# Reshaping a nanobody against an Olsenella ABC transporter protein

The target was an ABC transporter domain-containing protein from Olsenella.

Target sequence, possibly a single domain: MQDSFITAEGLSQQSPRIQSYRDVNLKLAKGQAHAICAEDRSGKTELLLTLAGRMLPTSGTLRVGGIDVGGLRSLARVRRFASLGFFENVNDVERVLKVSVITSAELGLAGKRSNAMATDAFLESCGLLDTADTRIEALDRYTFDWLGIALGMAHDPKLLVVDDIESSLTEHQSLKLARKLKDLARSTGVTVACGVNDYDIAVSFDSVNCISDEARAQEAAWGRKHAEEVA

Starting nanobody, numbered sequentially along the chain: QVQLQESGGGLVQAGGSLRLSCAASGSNISYFIMGWYRQAPGKQRELVAHSSGGGNTDYADSVKGRFTISRDNAKNTVYLQMNSLKPEDTAVYYCNALEYRSIYSSRSYWGQGTQVTVSS

In silico complex, binder last:
Amino acid sequence: MQDSFITAEGLSQQSPRIQSYRDVNLKLAKGQAHAICAEDRSGKTELLLTLAGRMLPTSGTLRVGGIDVGGLRSLARVRRFASLGFFENVNDVERVLKVSVITSAELGLAGKRSNAMATDAFLESCGLLDTADTRIEALDRYTFDWLGIALGMAHDPKLLVVDDIESSLTEHQSLKLARKLKDLARSTGVTVACGVNDYDIAVSFDSVNCISDEARAQEAAWGRKHAEEVA
Amino acid sequence: QVQLQESGGGLVQAGGSLRLSCAASGSNISYFIMGWYRQAPGKQRELVAHSSGGGNTDYADSVKGRFTISRDNAKNTVYLQMNSLKPEDTAVYYCNALEYRSIYSSRSYWGQGTQVTVSS
């Protein structure tokens, strides 16, 4: 029996100021890549940030990596081992910066060597050395998303959360990135939670966790379609 | 928070050199991506150079080979050495400190600027 790394019961972020995710139930196995499936503006991003110690829920229970999340001290404990990929409006990156400059900065934040040699070695290890002299604004979206994931991994996290990988990507690119996330979880033991809109993409992950009525409807339709194909 | 104070601007003839300094207080610059930007009258502010805490640098194409960004973490100061100056380098030069990938948001801090004027 696999141990759950994240358990959430009745988890909501609903207040007069914020109407976000509602009644979310999760059991996410350690060291696997999990899809969090929902449409845009469903609270998906806020849920991911909550799991990573950057936001509090308003109700329900949440346990992450053995920590019961209930206040600012518990959030800080989760943040020690939880990293983010790129999240719009949260950890925005200056688009005029060179990949090598951003990478050196991230290595320094992680307490690692951050000179040019160390920076190039890191980029080579994740297949990004050829982008070292490229400015962020010149990266294609797939490479941009992968860079964010790679920089998050520089901190050797136990949890990596990745915002919606389908934004501005083809289905092929989304599937390719999903496979890279699964391989990352398998090779490093990191637990990954990744936002996904399309259920057909979500099924490529180790688990699918629908958190909205629309996503649950997609799940049901997907099941009927595959039952019909068998018949 | 960090406060930034530029110095070293002035009037220089074409082909000459200047060294700009940016003294930081309130925080250690080793934790920031430090940069120089410039703004000429009627133009948008543009990147001149960046330096990470680890020494990785980047330059605008228009200044490559002529300008060098450097830092002295012990003095909490960043420099811009400007050689072979041209009239088109005339601008107000601003020091920038970028707190990269803050948990709550990235923050950019700016100095007041120092005028550089290159006469033909």

Nothing was measured at the bench; all structures and effects on binding are computed predictions.

## CDR3 and CDR2 along the target helix

The first design made the swap Y100F in the binder's CDR3, where the tyrosine lay against target helix residues I102, A105, E106 and L109. The predicted effect was negative, and the starting nanobody remained the running best. The variant could not be placed reliably on the target. Phenylalanine lacks only the hydroxyl, so that group probably mattered, although the starting contacts did not show how.

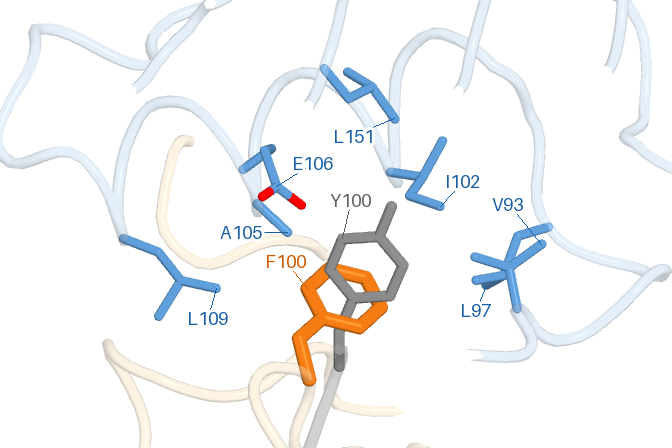
Y100F near target I102, A105, E106 and L109, with the old side chain gray, the new one orange and target residues blue. Dashes in these pictures mark polar contacts in a single prediction; only those that persist from model to model count as bonds in the text.

In CDR2, S52T changed a serine that hydrogen-bonded to target S104 on the same helix. This had a strongly negative predicted effect and left no dependable binding geometry. Threonine keeps the hydroxyl but adds a methyl branch, which may have fitted poorly among the neighbouring side chains.

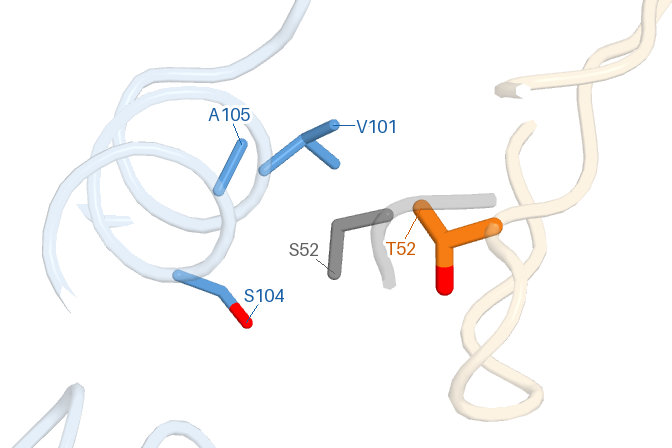
S52T beside target V101, S104 and A105.

S52L replaced the same serine, the partner of target S104, with leucine. Against the starting nanobody, the predicted effect was again strongly negative. The binder's placement was uncertain, but a bulkier side chain unable to form the hydrogen bond offered a plausible cause.

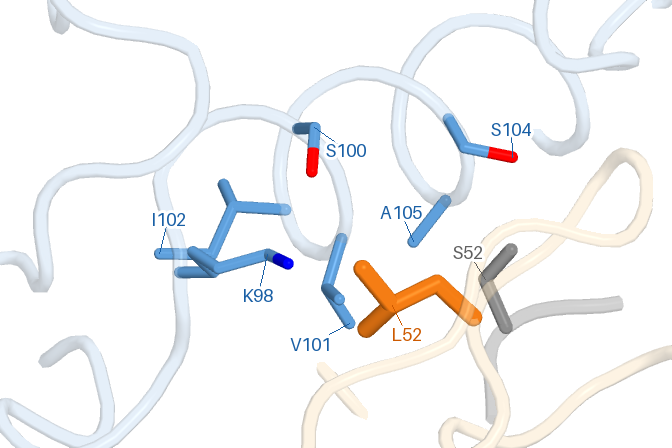
S52L, overlaid on the earlier design's pose, near target V101, S104 and A105.

## CDR3 and the target's loops

The swap I103E put an acid in CDR3 where isoleucine had rested against target R54. The predicted effect was strongly positive, and this design became the running best. E103 kept that packing and formed salt bridges with target R54 and R79, so matching their positive charge probably drove the gain. Nearby, binder S102 gained hydrogen bonds to target E106 and H155, while binder S105 took over from S106 in bonding to the backbone of target D92.

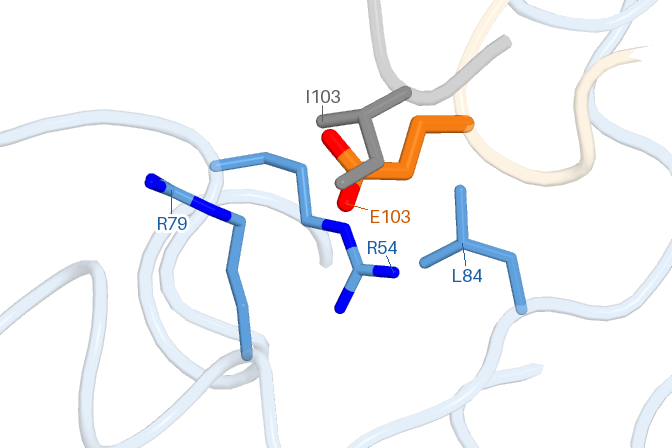
I103E with target R54, R79 and L84.

With E103 in place, L98W enlarged a CDR3 leucine that touched target E94 and L97. A large negative effect was predicted, and leucine stayed. Tryptophan reached the same partners, while binder S102 lost its hydrogen bond to target H155. The bigger ring may have nudged the loop without earning anything in return.

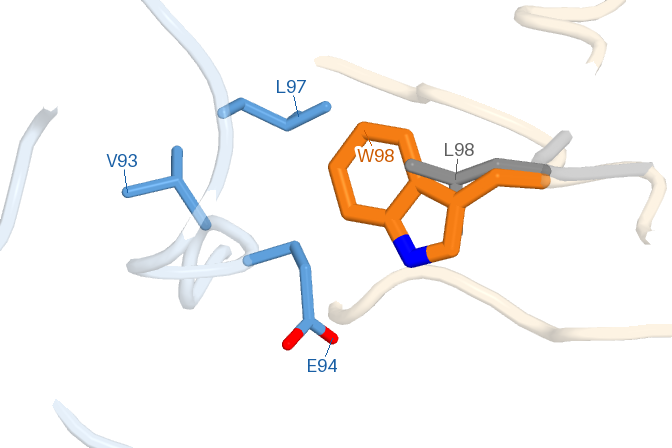
L98W near target V93, E94 and L97.

The next design combined G54R in CDR2 with S105N in CDR3. The glycine only grazed target S104, S114, N115 and A116; the serine lay against target D92 and hydrogen-bonded to the backbones of V90 and D92. Together the swaps had a strongly negative predicted effect and were dropped. No trustworthy complex emerged. Crowding at position 54 or disturbed bonding at 105 could have been responsible, but the pair did not separate them.

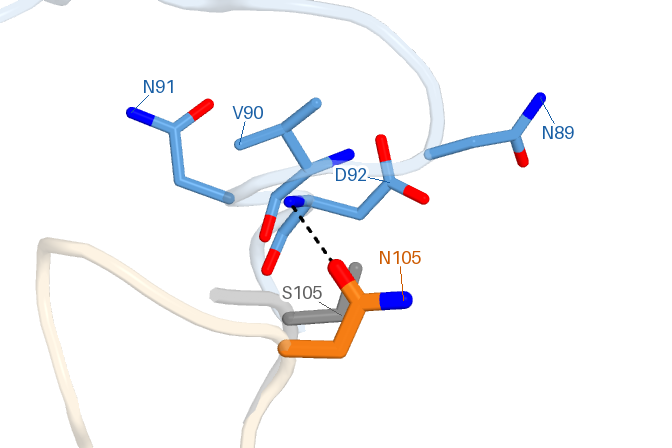
S105N beside target V90, N91 and D92.

E103I and Y104G restored isoleucine at the site bridging target R54 and R79, and removed a tyrosine that brushed target V90 and N91. The predicted effect was strongly negative, leaving the running best unchanged. I103 still touched R54, but the salt bridges vanished. Binder L98 and S105 also lost packing on target L97 and D92, respectively, and binder S102 lost its bond to target H155. Given the earlier I103E result, removing the charge probably explained much of the loss; the share due to Y104G was unclear.

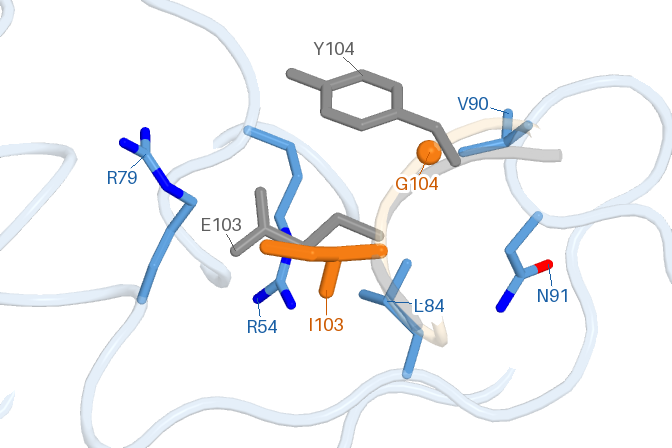
E103I and Y104G with target R54, R79, V90 and N91.

S102R lengthened the CDR3 residue whose side chain hydrogen-bonded to target E106 and H155 and whose backbone bonded to target N91. Here the predicted effect was positive, and R102 joined E103 in the running best. Arginine kept the N91 bond, formed a salt bridge with E106, bonded to the backbone of target L84 and lay against target L151. Its reach and charge apparently outweighed losing the H155 bond and a backbone bond from binder T57 to target K98.

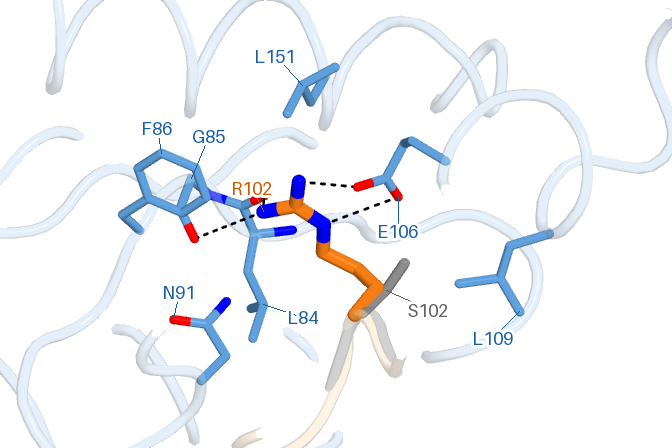
S102R among target L84, N91, E106 and L151.

## The CDR2 turn and the flanks of CDR3

G54H and Y104V altered binder positions in only glancing contact, the first near target S104 and S114 through A116, the second near target V90 and N91. Their predicted effect was strongly negative, and neither was kept. H54 packed against target S114 and hydrogen-bonded to it, but binder N56 lost its packing on target S100, V101 and T119. The local gain may have come at the cost of unseating CDR2, though Y104V could also have contributed.

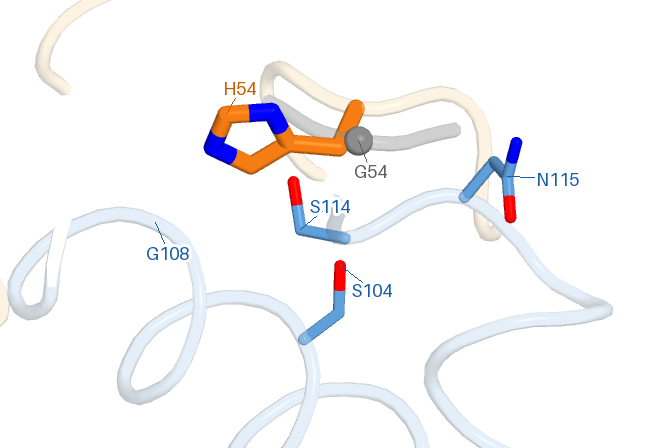
G54H near target S104, G108, S114 and N115.

G54L then changed that lightly touching glycine alone. This too was strongly negative in the prediction, so glycine remained. Leucine hardly engaged the target, and binder I33, S52 and N56 lost contacts with target A105, S104 and S100, respectively. New CDR3 contacts with target H155 and D92 did not compensate. Glycine's small size or backbone freedom probably let CDR2 settle against the helix: a residue can matter while touching very little.

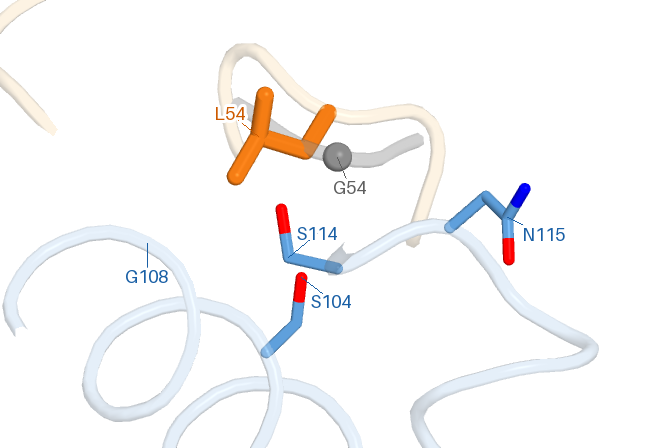
G54L near target S104, G108, S114 and N115.

Another design paired G54R, at the same glycine, with Y100E. In the running best, Y100 covered target I102, A105, E106 and L109 and also hydrogen-bonded to E106. The predicted effect was large and negative, and the pair was discarded. With no reliable structure, either swap could have been at fault: one removed the glycine, and the other traded an aromatic ring for an acid beside acidic E106.

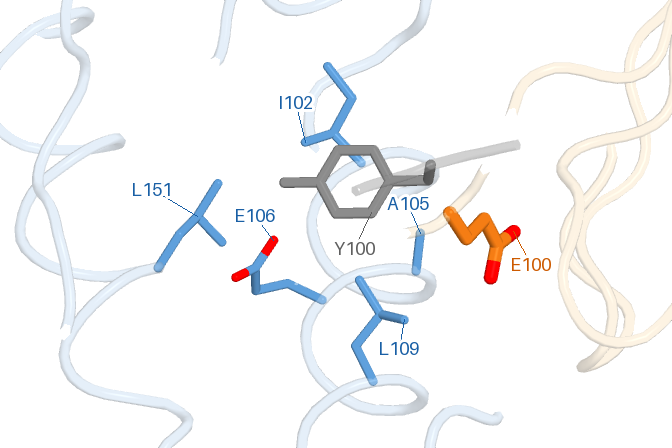
Y100E facing target I102, A105, E106 and L109.

S105A and S108D came together in CDR3. Binder S105 bonded to the backbones of target V90 and D92, whereas S108 had no lasting partner. The predicted effect was negative, and both serines stayed. A105 preserved the backbone-to-backbone bond with V90 but lost the bond and packing with D92, while D108 found no steady contact. The missing hydroxyl at 105 was a likely cause, although an effect of the added charge could not be excluded.

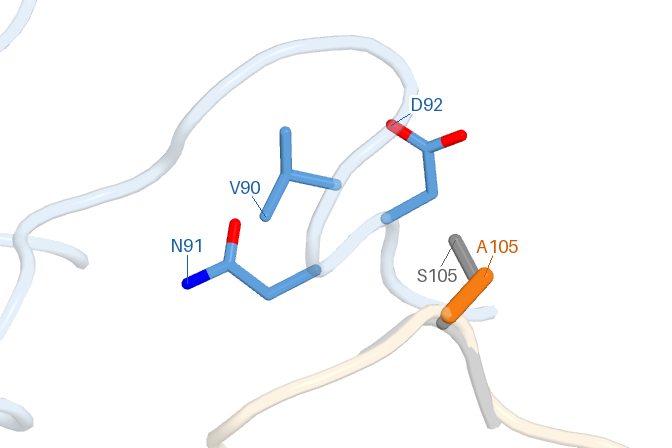
S105A beside target V90, N91 and D92.

## CDR2 beside target S104 and K98

S52T returned, now accompanied by N56V. Both original residues hydrogen-bonded to target S104, and N56 also lay against target S100, V101, S104 and T119. The pair had a positive predicted effect and entered the running best. T52 kept its hydrogen bond and added packing on V101 and S104. V56 gave up its hydrogen bond and the T119 contact, retained the other packing and reached target N115 and A116.

S52T alone had been strongly unfavorable, so threonine's fit seemingly depended on its surroundings, perhaps on having valine nearby. However, N56V was never tried alone and CDR3 had also changed, so neither swap could take sole credit.

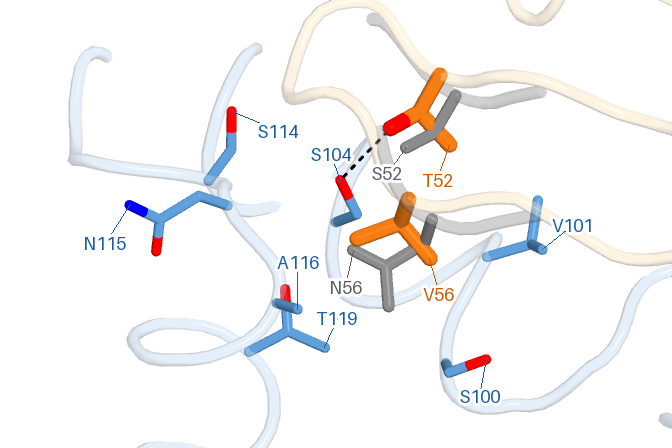
S52T and N56V with target S100, V101, S104, N115, A116 and T119.

D58Q neutralized a CDR2 aspartate that formed salt bridges with target K98 and R135. The predicted effect was roughly neutral, and the running best kept D58. Glutamine bonded to the backbones of target V96 and K98 and packed against L97 and K98, while binder I33 and L47 lost contact with target L97 and V96, respectively. The new interactions apparently offset those losses and the missing salt bridges.

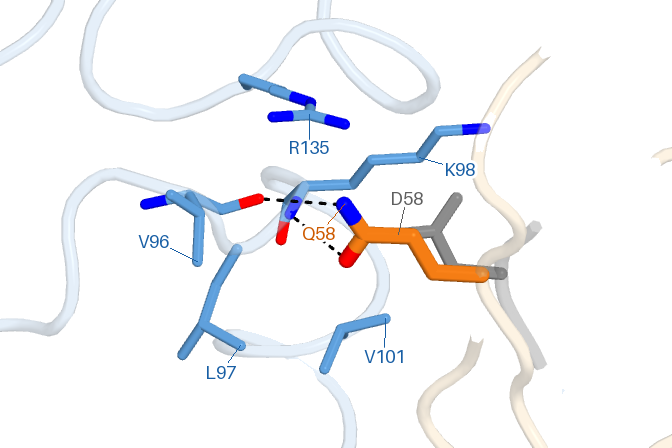
D58Q near target V96, L97, K98 and R135.

## The interface as a whole

The best design overall carried S52T, N56V, S102R and I103E, with a strongly positive predicted effect relative to the start and a confidently modelled interface.

Final sequence: QVQLQESGGGLVQAGGSLRLSCAASGSNISYFIMGWYRQAPGKQRELVAHSTGGGVTDYADSVKGRFTISRDNAKNTVYLQMNSLKPEDTAVYYCNALEYRREYSSRSYWGQGTQVTVSS

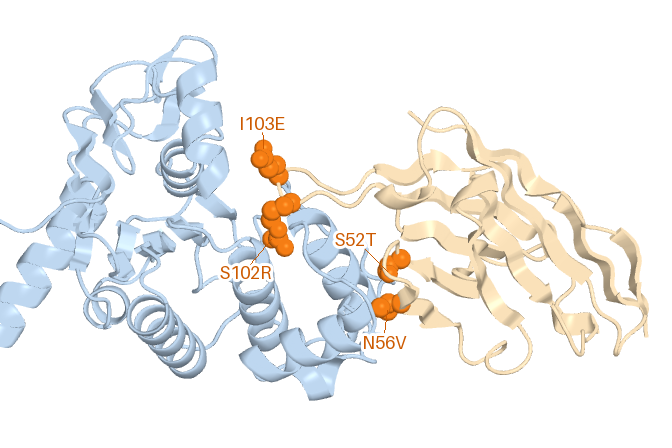
The final complex, with the target pale blue, the binder pale orange and side chains that differ from the start as orange spheres.

Against this target, the predictions favor complementary charges in CDR3: an acid at binder position 103 for target R54 and R79, and arginine at 102 for target E106. Along the helix, they favor tyrosine at binder position 100 and the compact pair T52 and V56, supported by packing from binder I33 and L98. Serine at 105 appears to suit target D92, while binder position 58 accepts either aspartate or glutamine beside target K98.

The predictions argue against replacing binder G54 with a bulky residue, putting leucine at 52 or tryptophan at 98, or removing the hydroxyl of Y100 or the charge of E103. They support threonine at 52 only in the setting that included valine at 56.